# Candidate minibinders for urease subunit gamma

The target is urease subunit gamma.

Target sequence: MVAERRKARGVKLNYPEAIALISMEIIEGARDGKTVAELMSYGRTLLTRDDVMEGIAEMIPDVQVEATFPDGTKLVTVHDPIV

Starting binder: GFEAKGFTPEEMKIIKKLMKKIIKILKKNEPNLELFLKLRKIAAEYLGVKKSEISIVVNKIYEDGELAEVHVFVLFNDGTLIHGWWDKAEEENQ

The two are predicted to dock like this:
Amino acid sequence: MVAERRKARGVKLNYPEAIALISMEIIEGARDGKTVAELMSYGRTLLTRDDVMEGIAEMIPDVQVEATFPDGTKLVTVHDPIV
Amino acid sequence: GFEAKGFTPEEMKIIKKLMKKIIKILKKNEPNLELFLKLRKIAAEYLGVKKSEISIVVNKIYEDGELAEVHVFVLFNDGTLIHGWWDKAEEENQ
């Protein structure tokens, strides 16, 4: 993904890149069988304020992701994902 | 507004209609699982893909208790992203 390559090169992420990175990790974690609770905690470990352009953290008070788990589809809400 | 990279002009016309429809729904309804499943079904139908190939992501921003922005993303399993949004400030300037 473009967002992962930009982060690996030390380039700060813009708004859609930050959302995409967080959301993909949640979706993949759900497929891997992590619980909703694990993903809500995990989602807050992915990006710091230094990883994103100025102002992006404040634009994302939460991210709501529809994710498919082995036992069904659930809604995962990650609050304040950029710390 | 909306943004999507890697789509033909014909696909972009479809994406524009899809984003307008989804945003209209999201402005009037609180998101819950039932709504997300409906939005995923609508997106899959518009895009001609299976529901299992995409996921819906929503971010709503409030100012002073009022809805100020709605952002919706259609995220494909390979990381392809469609982003649509509504911004109260932009609407008021039209």
């Amino acid at each position: 993904m473009v967002a992962e390559r930009r982060k690996a090169r030390g380039v700060k992420l813009n708004y859609p890149e930050a959302i995409a990175l967080i959301s993909m990790e949640i979706i993949e974690g759900a497929r891997d069988g992590k619980t909703v609770a694990e993903l809500m905690s995990y989602g807050r470990t992915l990006l710091t304020r230094d990883d994103v352009m100025e102002g992006i953290a404040e634009m994302i008070p939460d991210v709501q992701v529809e994710a498919t788990f082995p036992d069904g589809t659930k809604l995962v809400t990650v609050h304040d994902p950029i710390v | 507004g909306f943004e999507a990279k890697g789509f033909t002009p014909e696909e972009m016309k479809i994406i524009k209609k899809l984003m307008k429809k989804i945003i209209k729904i999201l402005k009037k309804n609180e998101p819950n699982l039932e709504l997300f499943l409906k939005l995923r079904k609508i997106a899959a139908e518009y895009l001609g893909v299976k529901k299992s190939e995409i996921s819906i992501v929503v971010n709503k921003i409030y100012e002073d208790g009022e809805l100020a922005e709605v952002h919706v993303f259609v995220l494909f399993n390979d990381g392809t992203l469609i982003h649509g949004w509504w911004d109260k400030a932009e609407e008021e300037n039209q």

All structures and shifts in binding described here are computed, not measured.

## 1. L37A

The first change shortens Leu37, which lies in the binder's second helix and rests against target Thr73. Predicted affinity is essentially unchanged, and the starting design remains the parent sequence. Ala37 only grazes target Glu66, and binder Ile56 loses a hydrogen bond to that residue. The leucine's contact with Thr73 seems to contribute little.

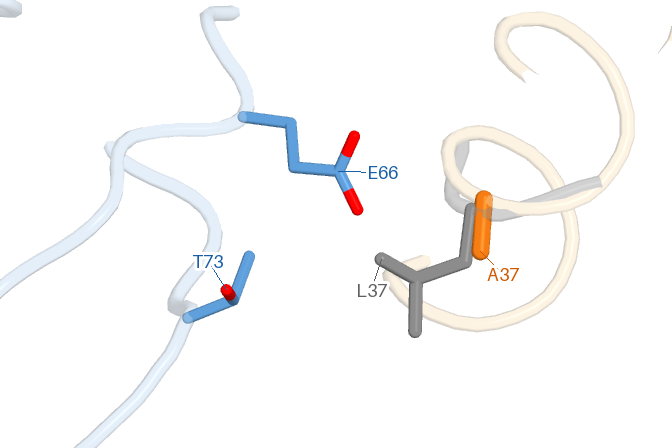
L37A near target Glu66 and Thr73, with the old side chain gray, the new one orange and target residues blue. Dashes in these pictures mark polar contacts in a single prediction; only those that persist from model to model count as bonds in the text.

## 2. I61M and F73V

Ile61, on the binder's second strand, touches target Met59. Phe73, on its third, covers target Tyr15, Pro16 and Ile19. The candidate is a better predicted binder and becomes the parent sequence.

Met61 keeps the Met59 contact, while Val73 retains Pro16 and Ile19. Binder Val57 and Leu75 gain contacts with target Ile19 and Ala20, respectively, although binder Ile56 loses its backbone pairing with target Glu66. Removing the ring may let the sheet settle against the target helix, but neither change is tested alone.

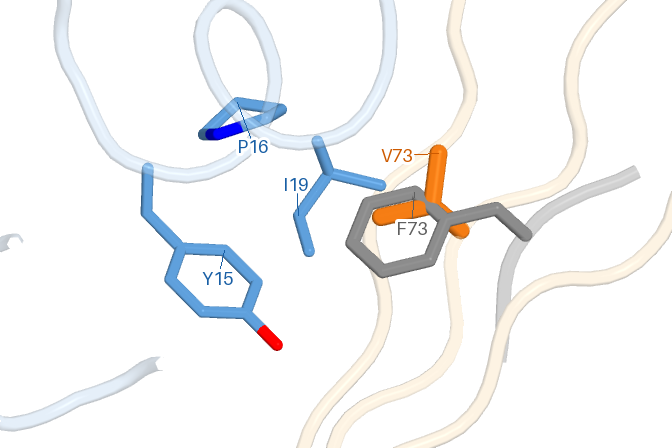
F73V with target Tyr15, Pro16 and Ile19.

## 3. R40K

Arg40, in the binder's second helix, forms a salt bridge with target Glu66. Substituting lysine is predicted to improve binding, and the change is carried forward. The bridge survives, while binder Leu33 gains contact with target Glu66 and binder Leu81 with target Glu17. Since the charge is the same, the slimmer side chain may simply fit more easily.

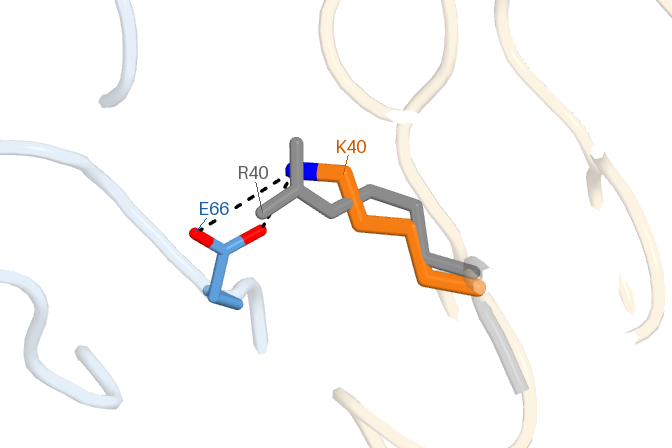
R40K beside target Glu66.

## 4. V57I

This change enlarges Val57, a second-strand binder residue lying against target Ile19 and Val65. The candidate is level with the parent sequence by the score, so valine stays. Ile57 keeps Ile19 and trades Val65 for target Ser23, apparently shifting the packing without improving it.

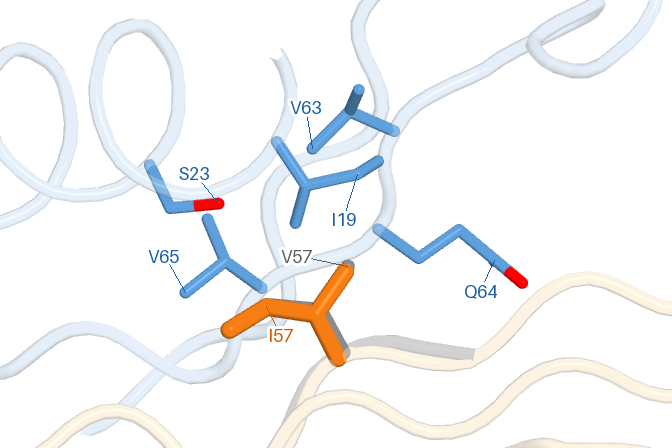
V57I among target Ile19, Ser23, Val63, Gln64 and Val65.

## 5. L33I and G79A

Leu33, in the binder's second helix, contacts target Glu66, Thr73, Lys74 and Leu75. Gly79, on its fourth strand, just brushes target Met1. Predicted affinity falls, and neither change is kept.

Ile33 loses target Leu75, while Ala79 meets Met1. Some contacts form elsewhere, but binder Val73 and Leu81 loosen their hold on the target helix. Either isoleucine's branching near the backbone or the added methyl at position 79 could be responsible.

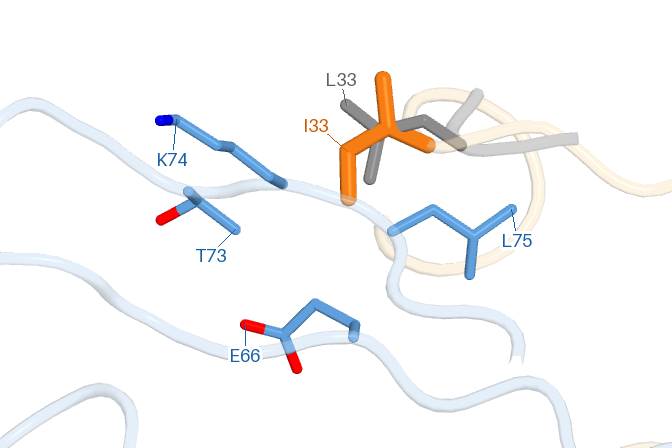
L33I with target Glu66, Thr73, Lys74 and Leu75.

## 6. L33V

Here binder Leu33, spanning target Glu66 and Thr73 through Leu75, is changed alone. The candidate is a poorer predicted binder and is set aside. Val33 still touches target Lys74 and Leu75 but no longer Glu66 or Thr73. Leucine's reach probably matters, and like isoleucine, valine branches near the backbone, which suits a helix less well.

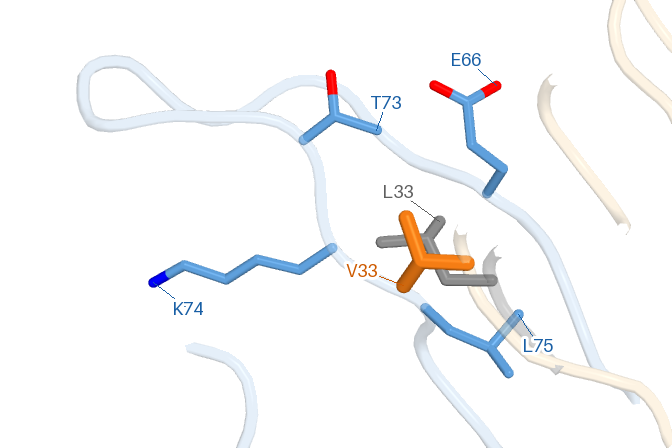
L33V with target Glu66, Thr73, Lys74 and Leu75.

## 7. K40R and M61I

Two binder positions return to their starting residues: Lys40, which pairs with target Glu66, and Met61, which touches target Met59. The result is inferior by the score, so the parent sequence stands. Both contacts persist, but binder Val57 loses target Val65. The decline agrees with the earlier preference for lysine over arginine, though the share due to Ile61 is unknown.

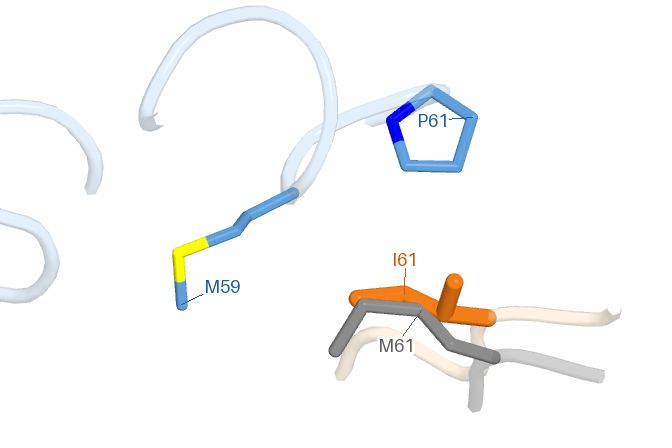
M61I near target Met59 and Pro61.

## 8. K40E

This change reverses the charge of binder Lys40, the salt-bridge partner of target Glu66. Predicted affinity holds roughly steady, and lysine is retained. Glu40 puts a negative charge close to Glu66, which would ordinarily be unfavorable. The contacts do not explain this tolerance, but it suggests that the bridge is worth little.

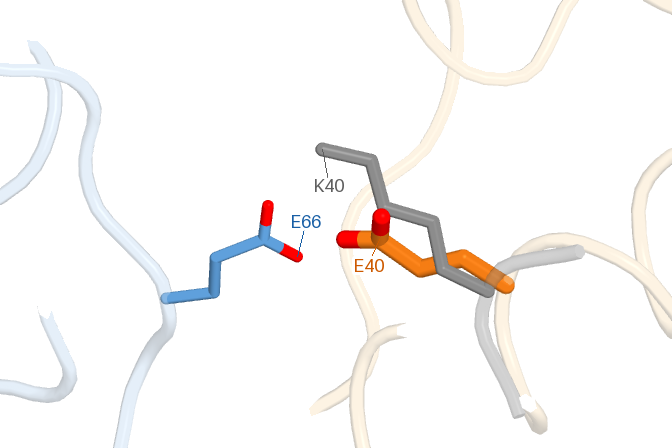
K40E beside target Glu66.

## 9. K40Y and V57A

Binder Lys40 pairs with target Glu66, and binder Val57 sits against target Ile19 and Val65. With both replaced, the candidate is predicted to bind much more weakly and is dropped.

Tyr40 scarcely reaches Glu66, and Ala57 makes only glancing contacts. Because the salt bridge already appears dispensable, lost hydrophobic packing at position 57 is a plausible cause. A poorly accommodated tyrosine ring could also contribute.

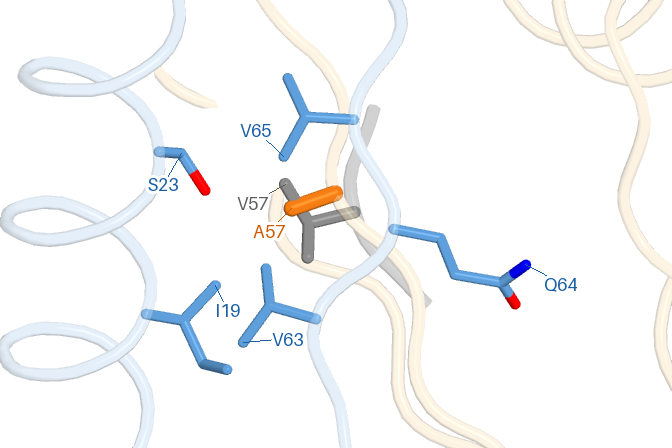
V57A among target Ile19, Ser23, Val63, Gln64 and Val65.

## 10. H71V and V73L

Both changes lie on the binder's third strand. His71 touches target Tyr15, and Val73 now contacts target Tyr15, Pro16 and Ile19. The pair is predicted to impair binding and is not adopted.

Val71 still meets Tyr15, but Leu73 leaves Tyr15 and Pro16, touching Ile19 and Ala20 instead. Binder Asn59 also moves its hydrogen bond from the backbone of target Asp62 to that of target Met59. A larger residue at 73 may displace the sheet, although the loss of histidine cannot be excluded as the cause.

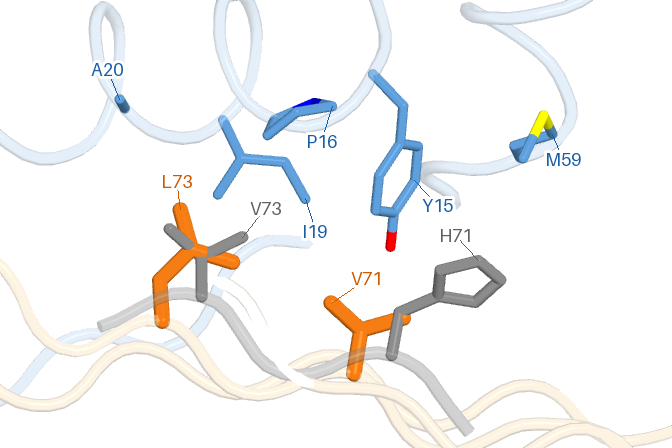
V73L and H71V with target Tyr15, Pro16, Ile19, Ala20 and Met59.

## 11. F36D

Phe36, in the binder's second helix, lies against target Gln64 and Leu75. With aspartate in its place, the candidate is about as good a predicted binder, and the parent sequence is unchanged. Asp36 makes only faint contact with either residue, so the ring's packing seems to add little here.

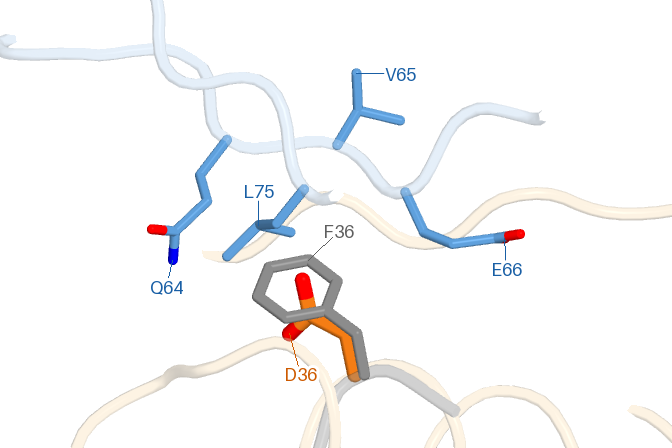
F36D with target Gln64, Val65, Glu66 and Leu75.

## 12. N59D

Asn59, on the binder's second strand, hydrogen-bonds to target Tyr15 and the backbone of target Asp62. Predicted affinity falls with aspartate, so asparagine stays.

Asp59 keeps the Tyr15 bond and touches target Pro61, but the Asp62 bond disappears. Asparagine's amide can donate a hydrogen bond whereas a carboxylate only accepts, which may explain the loss. A negative charge near Asp62 could add to the cost.

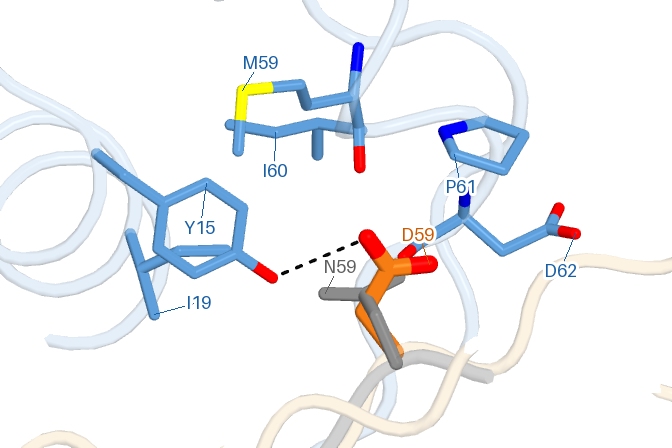
N59D among target Tyr15, Ile19, Met59, Ile60, Pro61 and Asp62.

## 13. N59H

The next change puts histidine in place of binder Asn59, with its bonds to target Tyr15 and the Asp62 backbone. This candidate is predicted to bind more weakly and is discarded.

His59 gives up both bonds, instead bonding to the backbone of target Met59 and touching target Pro61. Binder Val57 also loses target Val65. Both replacements at position 59 forfeit the Asp62 bond, suggesting that asparagine's particular geometry matters.

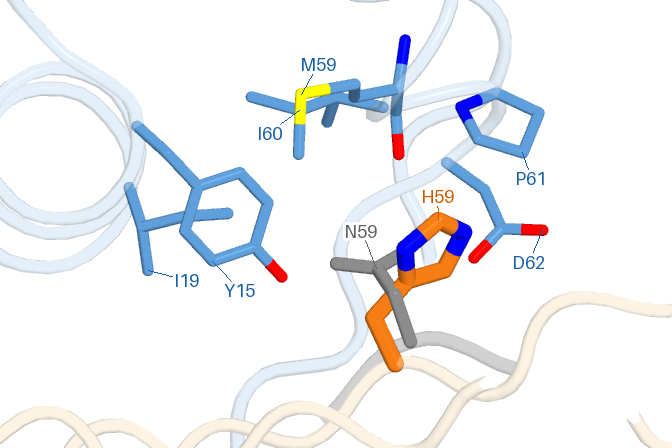
N59H among target Tyr15, Ile19, Met59, Ile60, Pro61 and Asp62.

## 14. M61L

Binder Met61 rests on target Met59. With leucine there, predicted affinity rises, and the candidate becomes the parent sequence. Leu61 contacts both Met59 and target Pro61. Its forked, less flexible side chain probably covers this hydrophobic patch better than methionine does.

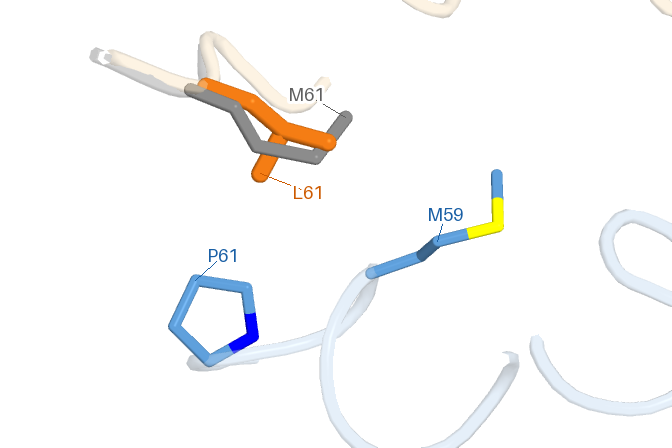
M61L with target Met59 and Pro61.

## 15. F36Y and L81V

Binder Phe36 contacts target Gln64 and Leu75, while Leu81, on the binder's fourth strand, contacts target Pro16 and Ala20. The candidate is superior by the score, and both changes are carried forward.

Tyr36 preserves the ring's packing and adds hydrogen bonds to the side chain and backbone of target Gln64. Val81 keeps only Pro16, and binder Leu33 loses target Lys74. The new hydroxyl is an appealing explanation, since the ring alone seemed dispensable, but its effect is not isolated.

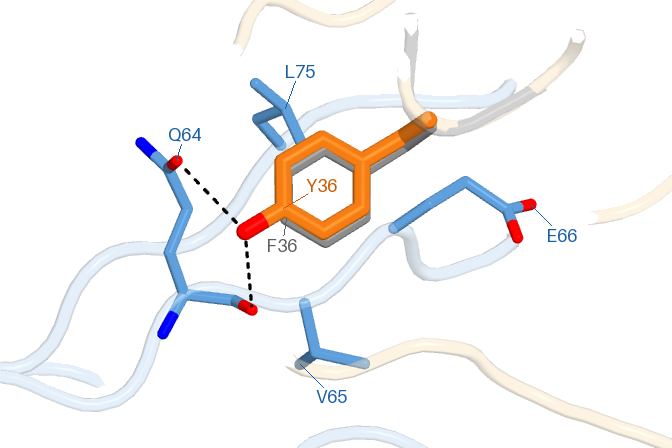
F36Y with target Gln64, Val65, Glu66 and Leu75.

## 16. P31R and V81I

Pro31, in a binder loop, lies at the fringe of target Gln64, and binder Val81 touches target Pro16. The candidate is predicted to bind more tightly and becomes the parent sequence.

Arg31 forms a salt bridge with target Asp62 and both hydrogen-bonds to and leans on Gln64. Ile81 recovers target Ala20. Either gain could offset the accompanying losses: binder Val57 leaves target Val65, and binder Asn59 no longer bonds to target Tyr15.

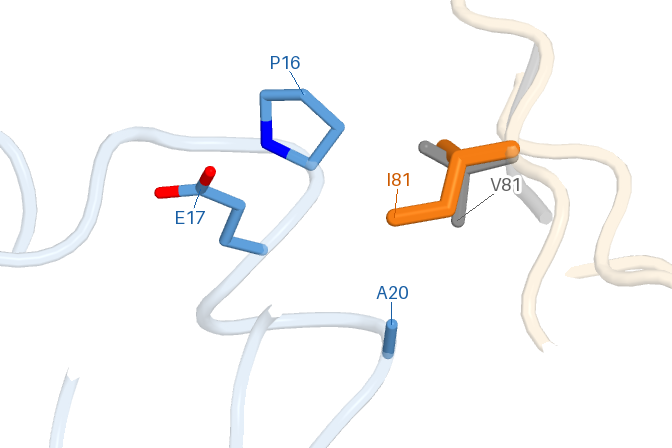
V81I with target Pro16, Glu17 and Ala20.

## 17. R31S and L33I

Binder Arg31 engages target Asp62 and Gln64, while binder Leu33 now contacts target Glu66. Predicted affinity falls sharply, and both changes are rejected.

Ser31 is too short to keep the salt bridge or hydrogen bond and hardly reaches Gln64. Ile33 keeps Glu66 and adds target Leu75. Losing arginine's interactions probably accounts for much of the drop, but L33I also appears in an earlier, poorer candidate and may share responsibility.

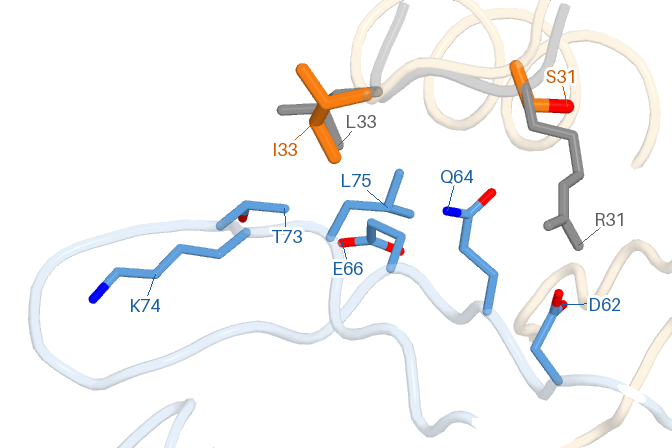
L33I and R31S with target Asp62, Gln64, Glu66, Thr73, Lys74 and Leu75.

## 18. H71Q

Binder His71 lies against target Tyr15. Glutamine makes no appreciable difference to predicted affinity, so histidine is kept. Gln71 maintains the contact, and binder Asn59 gains a hydrogen bond to the side chain of target Asp62. Position 71 apparently does not need a ring.

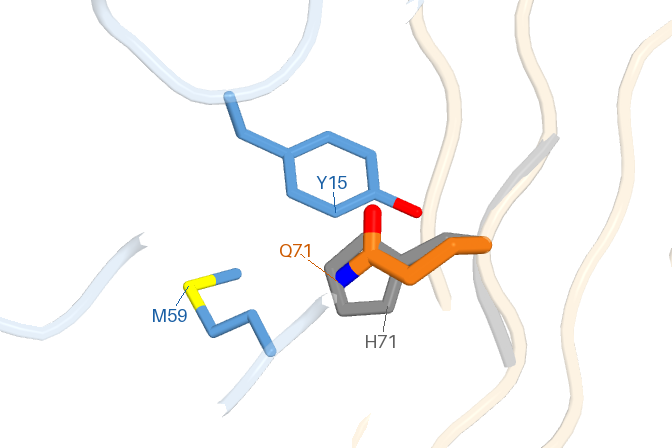
H71Q near target Tyr15 and Met59.

## 19. L61N and H83T

Binder Leu61 covers target Met59 and Pro61, and His83, on the binder's fourth strand, touches target Tyr15 and Pro16. The candidate is a poorer predicted binder, leaving the parent sequence in place.

Asn61 only skims its hydrophobic patch. Thr83 keeps Pro16 but loses Tyr15, as does binder Val73. Reduced packing at either site could explain the decline.

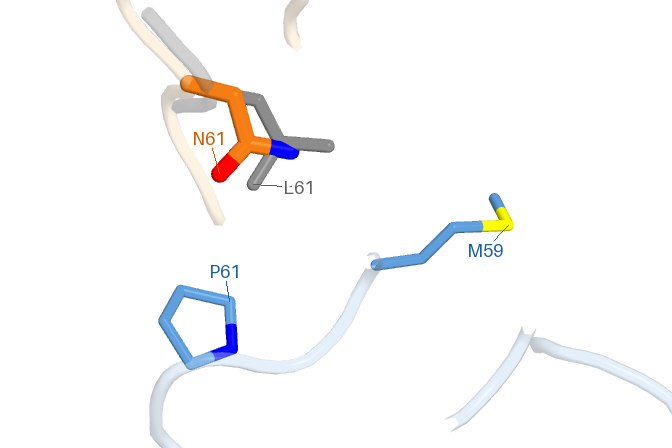
L61N near target Met59 and Pro61.

## The resulting design

Candidate 16 is the best overall, carrying P31R, F36Y, R40K, I61L, F73V and L81I. It is a far better predicted binder than the starting design, and its interface is modelled with confidence.

Final binder: GFEAKGFTPEEMKIIKKLMKKIIKILKKNERNLELYLKLKKIAAEYLGVKKSEISIVVNKLYEDGELAEVHVVVLFNDGTIIHGWWDKAEEENQ

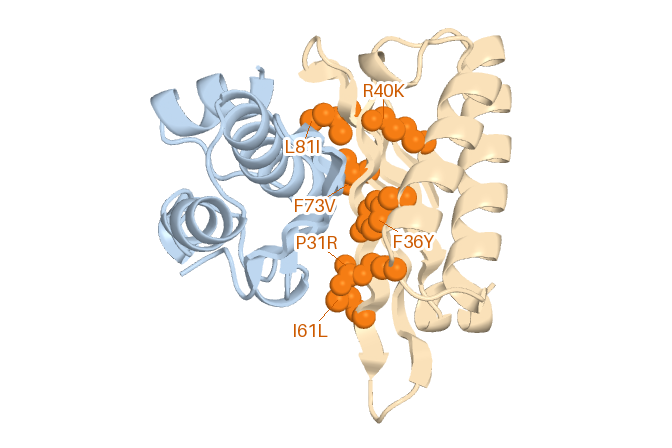
The final complex, with the target pale blue, the binder pale orange and side chains that differ from the start as orange spheres.

## What this target favors

The predictions favor compact hydrophobic side chains over the target's helical surface. Binder Val57, Val73, Leu75 and Ile81 together cover target Tyr15, Pro16, Ile19, Ala20 and Met24, with binder His71 and His83 also meeting Tyr15. Valine or isoleucine serves at 57, while valine looks preferable to larger residues at 73, on evidence from paired changes. Leucine at binder position 61 has direct support as the partner for target Met59 and Pro61.

Along the target strand containing Asp62 and Gln64, the predictions favor well-placed hydrogen-bond donors. Binder Asn59 bonds to the Asp62 backbone and outperforms both replacements. Binder Arg31 and Tyr36 engage Gln64, with the arginine also bridging to Asp62, though each enters alongside another change. Near target Glu66, the binder does best with leucine at 33 and prefers lysine to arginine at 40, yet tolerates charge reversal there. Binder positions 37 and 71 also allow some latitude.

The predictions argue against valine at binder position 33 and aspartate or histidine at 59. Less certainly, because the changes come in pairs, they discourage serine at 31, isoleucine at 33, alanine at 57 and a small polar residue at 61.